# Residue replacements in an antibody Fv against a PBP domain-containing protein

The target is a PBP domain-containing protein from a Chitinophagaceae bacterium.

Target sequence: MKNFLLPILFLLSITVYSQNSELTVIGNKKGVPAQLSTSNLKSIFMGNQPKWSDGSKVIIAMMKFTTDGGKNTCSKLYQKSTTDVTKHWLTVSMKGVIDAPVFFNTAAELQNFVANTAGAIGVFDGTVTASTAKTVLIDGKTSF

Starting Fv, with heavy (H:) and light (L:) chains each numbered sequentially: VH: QVQLQESGPGLVKPSQTLSLTCSFSGFLFDEFLMFIGWIRQPSGKGLEWLAYIYAEDYKNYNPSLKSRLTISKDTSKNQVSLKITSVTAADTAVYFCARGIRFYADYWGQGTLVTVSS VL: DIQMTQSTSSLSASVGDRVTITCRASQRIGKTLAWYQQKPGKAVKLLIYYASKLQSGVPSRFSGSGSGTDYTLTISSLQQEDFATYFCQQSYDFPWTFGQGTKLEIK

Predicted complex (target, then binder):
Amino acid sequence: MKNFLLPILFLLSITVYSQNSELTVIGNKKGVPAQLSTSNLKSIFMGNQPKWSDGSKVIIAMMKFTTDGGKNTCSKLYQKSTTDVTKHWLTVSMKGVIDAPVFFNTAAELQNFVANTAGAIGVFDGTVTASTAKTVLIDGKTSF
Amino acid sequence: QVQLQESGPGLVKPSQTLSLTCSFSGFLFDEFLMFIGWIRQPSGKGLEWLAYIYAEDYKNYNPSLKSRLTISKDTSKNQVSLKITSVTAADTAVYFCARGIRFYADYWGQGTLVTVSS
Amino acid sequence: DIQMTQSTSSLSASVGDRVTITCRASQRIGKTLAWYQQKPGKAVKLLIYYASKLQSGVPSRFSGSGSGTDYTLTISSLQQEDFATYFCQQSYDFPWTFGQGTKLEIK
């Protein structure tokens, strides 16, 4: 009858483990679909899809790996360390098949690039501020 | 005005550790897949990549020398360092540092001669 | 390791000549090949990357070509400042490796 402290400790432990920032996907109005599955998003960000259905070139925009948004992208989207994602893109680039992503220091710069570049799709942590770009729903959600 | 400058001991005795420093200016070492690496050229011989380090901390070492090599960066000092342990006369060479993007070196230092001799 | 062979170690030419320097890889390298110029007392200079793309600031008389295992650097009309040693480099697989160099000398 005096063990009510154990459930409270359980709840606090669970809440500590869920502190990761949500990621937002933004796309140019030209080429980028309004919705993607998580698996399709990962496949695109691995460099496996060179063109959108309208024929426009896929251009990947990411936060630099020195930023929280870039680190979160590596862990949540790629399920890899920043080193392993770097190695992946080096390997793809050495084979000459697809261009490496474009990287940004700030979410504002990333969003501006996506808004002004046909076929561009970007991932970042934070609030959408680019009025001329669209939020891409991932498994029907505005973040993941 | 990208510049890279090598500094090293000039003369090192066999079995000692060779320490080299690349000091750079005119750019930030923070672009995706930007690297700084070390190349050597023994007298009368060709060029040989030793190691390189990316801004993202990915490192690669020449497998033939990997157990003897350590590359590191100090971005607050704009420096990249290379250590080569247990040196022999075969390590006598001009040592270059170079910057590149992805896998080609677009800017090189002038090189520094290191002689291994007793 | 991928071996890069520059079969000609030294080549004599005159100003105005068309010069071709060759490089062969021990396996296919998917055009992941660069050309460098080395002069005594000067920093090594990148000329060509991705087998045929001209580096910014390099004169248009320099060109690169090739695929698979066979690659060439061409200087269409040799200038006095072009007398140097030229190296090819593959970056298809690590360790990245250089050819032994071709020294271009005045005739």
């Amino acid at each position: 009858m005096k063990n009510f402290l154990l459930p409270i400790l359980f709840l606090l432990s669970i809440t500590v483990y869920s502190q990761n920032s949500e990621l937002t996907v933004i796309g140019n109005k030209k080429g980028v679909p309004a919705q993607l599955s998580t698996s399709n998003l990962k496949s695109i960000f691995m460099g496996n899809q060179p063109k959108w259905s309208d024929g426009s070139k896929v251009i990947i925009a990411m936060m630099k790996f020195t930023t929280d948004g870039g680190k979160n992208t590596c862990s949540k989207l790629y399920q890899k360390s920043t080193t392993d994602v770097t190695k992946h893109w080096l390997t793809v680039s050495m084979k000459g098949v697809i261009d490496a992503p474009v990287f940004f220091n700030t979410a504002a710069e990333l969003q501006n690039f996506v808004a002004n570049t046909a076929g561009a799709i970007g991932v970042f942590d934070g609030t959408v501020t680019a009025s001329t770009a669209k939020t891409v729903l991932i498994d029907g959600k505005t973040s993941f | 005005q990208v510049q890279l400058q090598e500094s090293g001991p000039g003369l090192v005795k066999p079995s000692q550790t060779l320490s080299l420093t690349c000091s750079f200016s005119g750019f930030l070492f923070d672009e995706f897949l930007m690297f700084i690496g070390w190349i050597r050229q023994p007298s009368g011989k060709g060029l040989e990549w030793l190691a390189y380090i990316y801004a993202e901390d990915y490192k690669n070492y020449n497998p033939s020398l990997k157990s003897r090599l350590t590359i590191s960066k100090d971005t607050s000092k704009n420096q990249v360092s290379l250590k080569i342990t247990s040196v022999t006369a075969a390590d006598t060479a001009v040592y270059f540092c170079a910057r590149g993007i992805r896998f080609y070196a677009d800017y090189w230092g002038q090189g520094t001669l290191v002689t291994v001799s007793s | 390791d991928i071996q890069m062979t520059q079969s000609t170690s030294s080549l004599s030419a005159s100003v105005g000549d068309r010069v071709t320097i060759t490089c062969r890889a021990s396996q296919r390298i998917g055009k992941t090949l660069a050309w460098y110029q080395q002069k005594p007392g000067k920093a090594v200079k990148l000329l060509i990357y991705y087998a045929s793309k001209l580096q910014s600031g390099v004169p248009s008389r320099f060109s690169g070509s090739g695929s698979g295992t066979d690659y060439t650097l061409t200087i269409s009309s040799l200038q006095q400042e072009d007398f140097a040693t030229y190296f090819c480099q593959q970056s298809y697989d690590f360790p990245w490796t250089f050819g032994q160099g071709t020294k271009l000398e005045i005739k």

All structures and outcomes described here are computed predictions that have not been checked by experiment.

## Trial 1: L:S91I

L:S91, in CDR-L3, only grazes target M94. The replacement swaps its small polar side chain for a branched, hydrophobic isoleucine. Predicted binding deteriorates versus the starting design, which remains the best design so far.

L:I91 still makes only marginal contact with target M94. Elsewhere, H:F32 picks up target P101 and H:L33 picks up target W89, so the contacts do not explain the decline. The extra bulk may simply be awkward to accommodate.

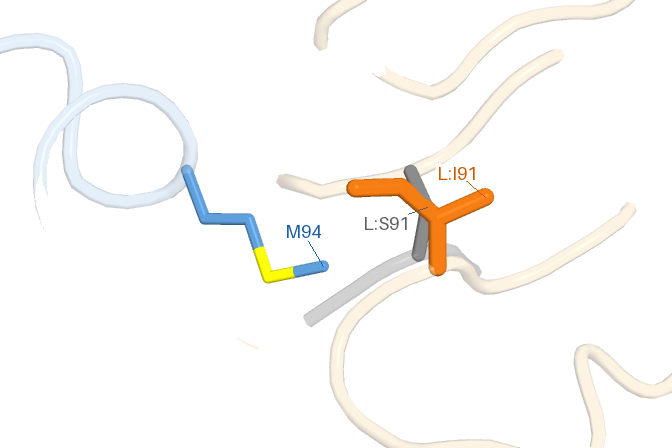
L:S91I beside target M94, with the old side chain in gray, the new one in orange and the target in blue. Each close-up shows one of several predicted models, with close polar atoms joined by dashes; only those that persist from model to model count as bonds in the text.

## Trial 2: H:F103Y

H:F103, in CDR-H3, rests against the target's helical residues S93 and M94. Tyrosine adds a hydroxyl to its ring. The variant's predicted affinity is similar to that of the best design so far, and the replacement is not kept.

H:Y103 touches the same residues. The shared aromatic ring probably does the work, with the hydroxyl tolerated but adding little.

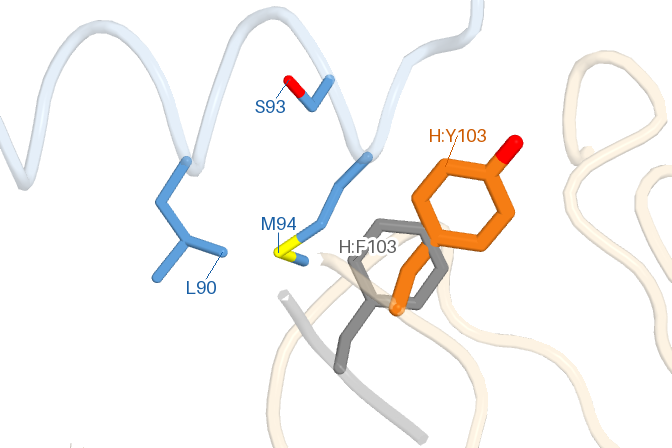
H:F103Y with target L90, S93 and M94.

## Trial 3: H:Y58F

H:Y58, in CDR-H2, lies along a target helix, touching T83, K87 and L90. Phenylalanine removes its hydroxyl. The modelled interface is likely worse than that of the best design so far, so tyrosine stays.

H:F58 keeps target K87 and L90 but loses T83. A new hydrogen bond from L:Y50 to the backbone of target K95 does not make up the difference. The hydroxyl may extend the side chain's reach along the helix or help position the ring.

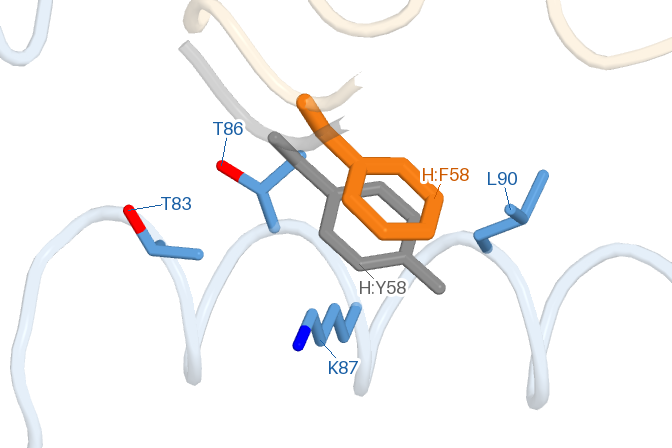
H:Y58F with target T83, T86, K87 and L90.

## Trial 4: H:Y58L

The same tyrosine, which spans target T83, K87 and L90, now becomes a shorter, nonaromatic leucine. This variant is predicted to bind less strongly than the best design so far and is set aside.

H:L58 retains only target K87, and L:T32 loses its contact with target M94. Together with the phenylalanine result, this suggests that hydrophobicity is not enough here, and that covering the helix takes the whole tyrosine side chain.

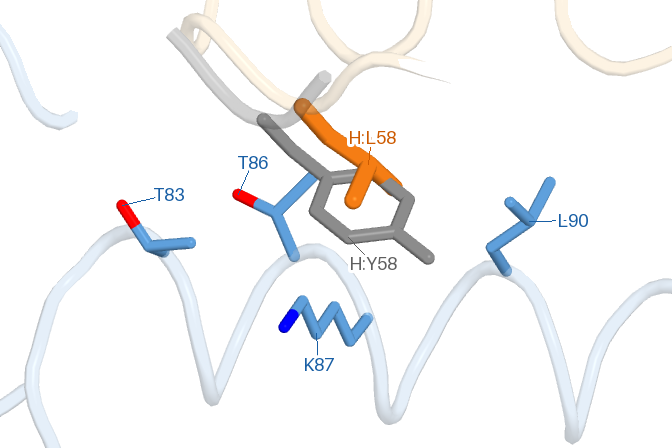
H:Y58L with target T83, T86, K87 and L90.

## Trial 5: H:E56L

H:E56, in CDR-H2, sits against T86 on the target helix. Leucine exchanges its negatively charged side chain for a hydrocarbon. Predicted binding deteriorates sharply versus the best design so far, and glutamate is retained.

The variant cannot be placed reliably on the target, so there are no new contacts to interpret. One possibility is that this position needs a polar tip or a negative charge, and leucine offers neither.

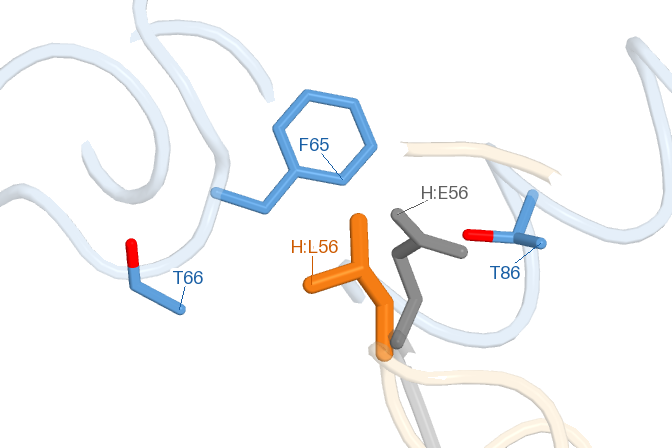
H:E56L with target F65, T66 and T86.

## Trial 6: L:T32F

L:T32, in CDR-L1, touches target M94. Phenylalanine puts a large ring in place of this small polar residue. The variant's computed affinity is lower than that of the best design so far, so threonine stays.

L:F32 still meets target M94 and gains no other partner. Aromatic rings often pair well with methionine, and the contacts leave this loss unexplained. The site may prefer threonine's size or its ability to form hydrogen bonds.

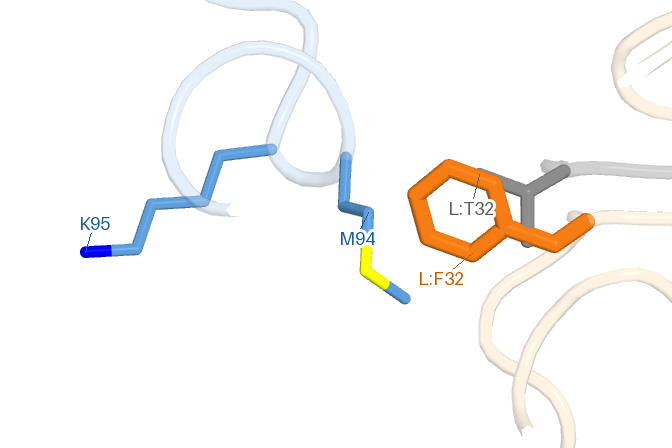
L:T32F with target M94 and K95.

## Trial 7: H:F32W

H:F32, in CDR-H1, nestles against a largely hydrophobic patch formed by target F65, T86, W89, A100 and F103. Tryptophan enlarges the ring system. The modelled interface is likely better than that of the best design so far, and H:F32W is carried forward.

H:W32 trades packing against target T86 for P101 and keeps the other partners. The salt bridge to target K64 passes from H:D30 to H:E31, while H:E56 gains a backbone hydrogen bond to target T83. The benefit may come from the ring's fit, from these neighbouring adjustments, or from both.

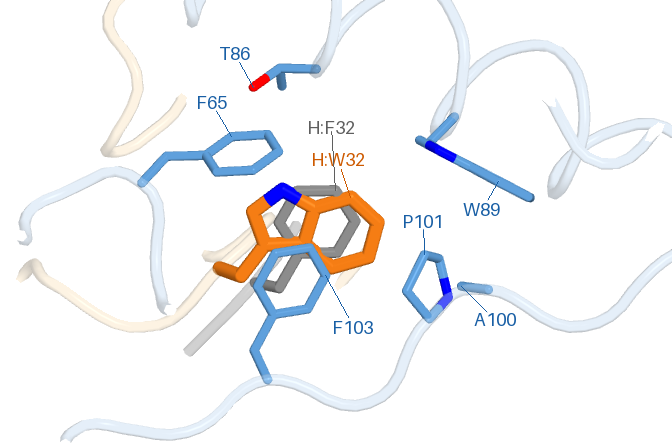
H:F32W with target F65, T86, W89, A100, P101 and F103.

## Trial 8: L:S91D

L:S91, at the fringe of target M94, now becomes a negatively charged aspartate. The variant is expected to bind far less strongly than the best design so far and is dropped.

No dependable bound arrangement emerges. A charge may be costly here if it is shielded from water without a partner. Since isoleucine also fares worse, this position seems to suit a small, neutral residue, even though it has little direct contact with the target.

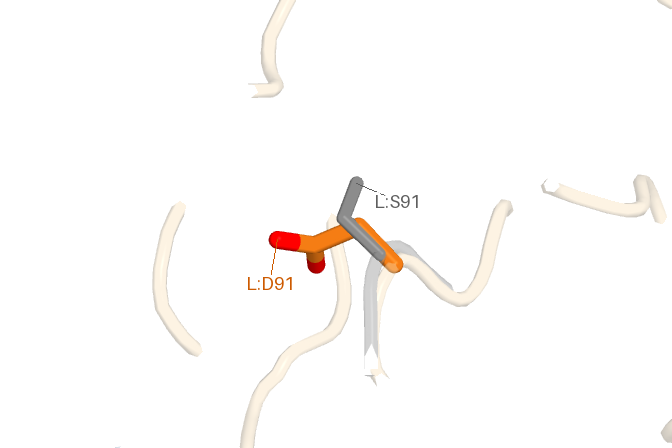
L:S91D, with no target residue close enough to be drawn.

## Trial 9: H:R102K

H:R102, in CDR-H3, just brushes target L90. Lysine keeps the positive charge but replaces the broad guanidinium group with a compact amine. Predicted binding improves over the best design so far, and H:R102K joins H:F32W.

H:K102 makes only glancing contact with target L90 and A100, which hardly accounts for the gain. Its slimmer end may fit more easily beside these nonpolar residues.

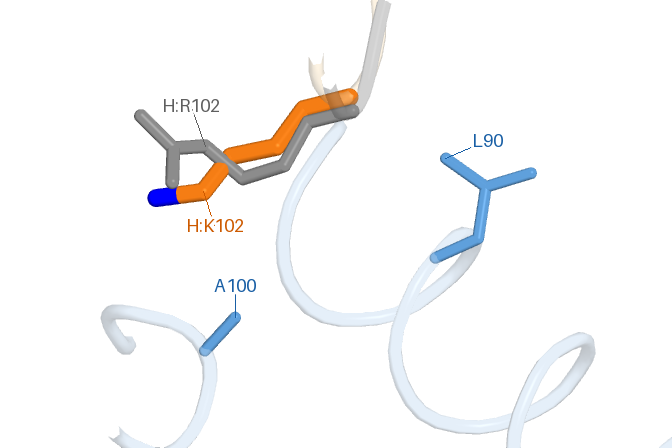
H:R102K with target L90 and A100.

## Trial 10: L:Y92N

In the best design so far, L:Y92 of CDR-L3 leans on target K95 and forms a backbone hydrogen bond with it. The replacement is a short, polar asparagine. The variant's predicted affinity is much lower, so tyrosine stays.

The model gives no trustworthy complex for this variant. A tyrosine ring can lie against the hydrocarbon stretch of a lysine, and losing that surface may also unsettle the loop geometry behind the hydrogen bond.

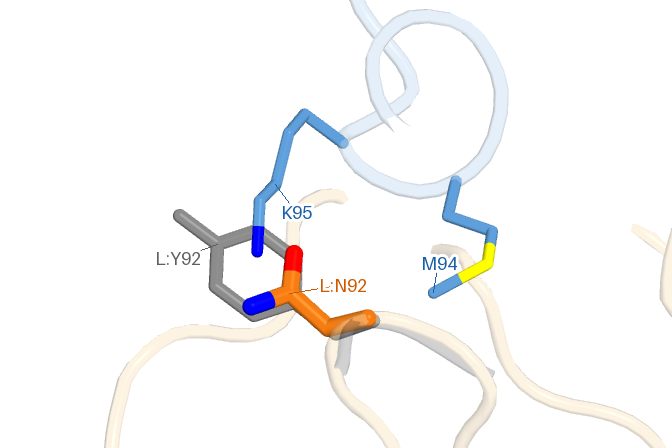
L:Y92N laid onto the earlier design's pose, with target M94 and K95.

## Trial 11: H:E56N

H:E56 now has a backbone hydrogen bond to target T83 as well as its contact with target T86. Asparagine is also polar, but shorter and uncharged. The modelled interface is likely far worse than that of the best design so far, and glutamate again stays.

As with leucine, the bound position is uncertain. Polarity alone appears insufficient. Glutamate's reach, its charge or both probably matter, but these replacements do not separate the two.

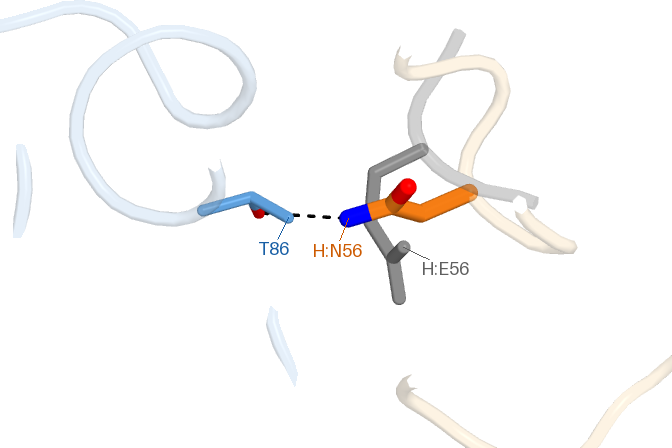
H:E56N with target T86.

## Trial 12: H:W32K

H:W32 covers target F65, W89, A100, P101 and F103, and in the current design also forms a hydrogen bond to target T86. Lysine substitutes a flexible, positively charged chain. This variant is predicted to bind much less strongly than the best design so far and is discarded.

It has no reliable placement on the target. A likely reason is the cost of putting a charge against a hydrophobic patch, perhaps compounded by the like charge of nearby target K64.

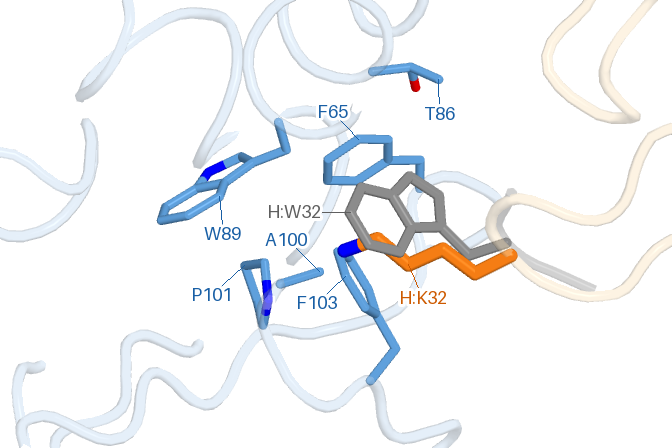
H:W32K laid onto the earlier design's pose, with target F65, T86, W89, A100, P101 and F103.

## Trial 13: H:D57N

H:D57, in CDR-H2, only skims target T83. Asparagine removes the charge while keeping nearly the same shape. Predicted binding holds steady versus the best design so far, and the replacement is not adopted.

H:N57 has no persistent contact with the target. Charge seems to matter little at this peripheral position, although it lies next to the sensitive H:E56.

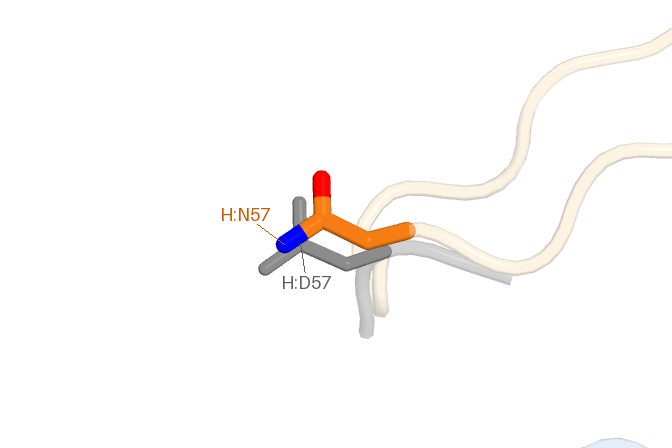
H:D57N, with no target residue near enough to be drawn.

## Trial 14: H:W32P

H:W32, with its hydrogen bond to target T86 and its packing against target F65, W89, A100, P101 and F103, now becomes proline. This small nonpolar ring restricts the backbone. The variant's predicted affinity is higher than that of the best design so far, and H:W32P is carried forward with H:R102K.

H:P32 touches only target F65 and F103, but its neighbours do more. H:D30 packs against target K64 and regains its salt bridge, and H:L33 reaches target T86. Meanwhile, L:T32 loses a hydrogen bond to the backbone of target M94, and L:Y92 loses its packing and backbone hydrogen bond with target K95. Proline may hold CDR-H1 in a shape whose overall fit outweighs these losses.

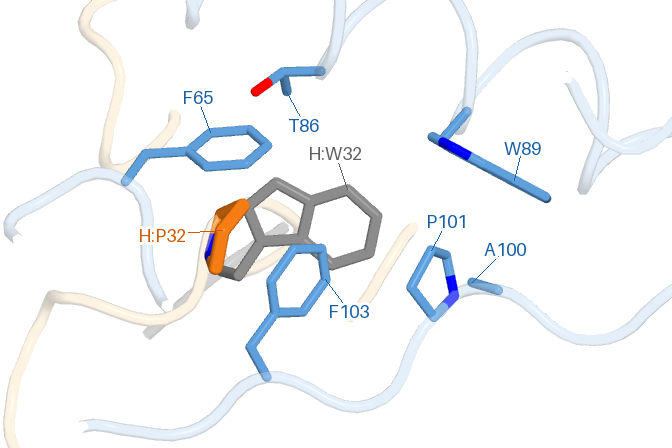
H:W32P with target F65, T86, W89, A100, P101 and F103.

## Trial 15: H:P32F

H:P32, which rests on target F65 and F103, returns to the starting phenylalanine, this time with H:K102 present. The modelled interface is likely much worse than that of the best design so far, so proline stays.

H:F32 adds target W89 and A100, and the light chain recovers the contacts lost in the previous trial. However, target K64 loses its packing with H:D30 and its salt bridge with H:E31, and H:L33 leaves target T86. This supports the inference that the arrangement of the whole loop matters more than how much surface this side chain covers.

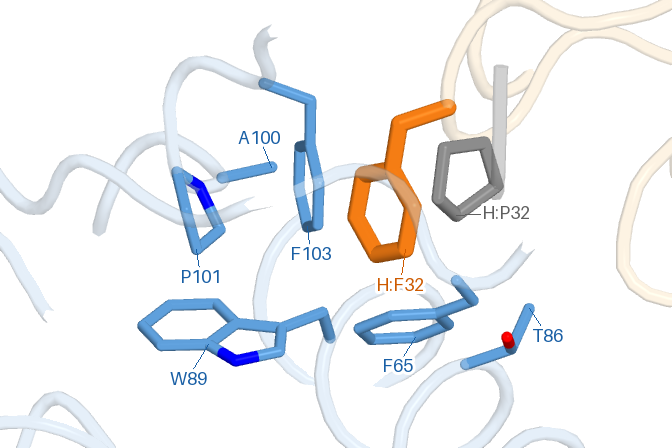
H:P32F with target F65, T86, W89, A100, P101 and F103.

## The design with H:F32P and H:R102K

The best design overall comes from trial 14 and differs from the start by H:F32P and H:R102K. It is predicted to bind far better than the starting Fv, and its interface is modelled with confidence.

Final sequence: VH: QVQLQESGPGLVKPSQTLSLTCSFSGFLFDEPLMFIGWIRQPSGKGLEWLAYIYAEDYKNYNPSLKSRLTISKDTSKNQVSLKITSVTAADTAVYFCARGIKFYADYWGQGTLVTVSS VL: DIQMTQSTSSLSASVGDRVTITCRASQRIGKTLAWYQQKPGKAVKLLIYYASKLQSGVPSRFSGSGSGTDYTLTISSLQQEDFATYFCQQSYDFPWTFGQGTKLEIK

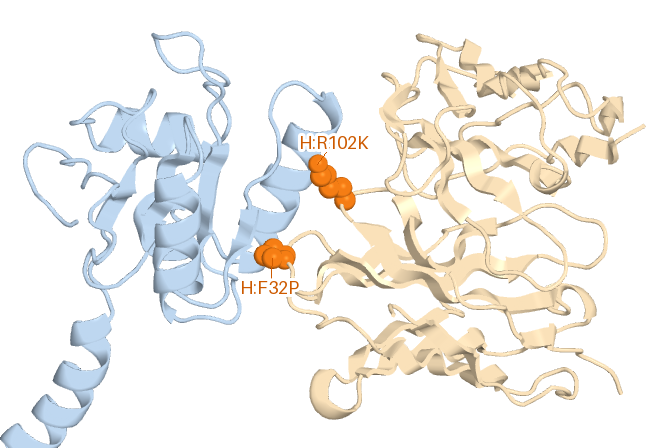
The whole final complex, with the target in pale blue, the binder in pale orange and the side chains changed by H:F32P and H:R102K as orange spheres.

## What this target wants from a binder

In CDR-H1, the predictions favor proline at H:32, against target F65 and F103, with the acidic H:D30 and H:E31 pairing with target K64. Tryptophan ranks below proline and above phenylalanine at H:32, while lysine is strongly disfavored.

On the target's helical surface, they favor hydrocarbon and aromatic packing around L90, supplied by H:L33, H:Y54, H:Y58, H:K102 and H:F103. Tyrosine is preferred to phenylalanine or leucine at H:58, and lysine to arginine at H:102. Either phenylalanine or tyrosine serves at H:103, against target S93 and M94. Glutamate is strongly preferred to leucine or asparagine at H:56, where in the final model it touches target F65 and T82, with a hydrogen bond to T82 and a backbone hydrogen bond to T83. Neighbouring H:57 accepts aspartate or asparagine.

The light chain covers target M94 to G96. In the final model, L:Y92 rests on target M94, while L:Y50 touches target G96 and forms a hydrogen bond to the backbone of target K95. Here the predictions favor keeping tyrosine at L:92 and small, neutral residues at L:32 and L:91, and avoiding asparagine at L:92, added bulk at L:32 or L:91, and a negative charge at L:91.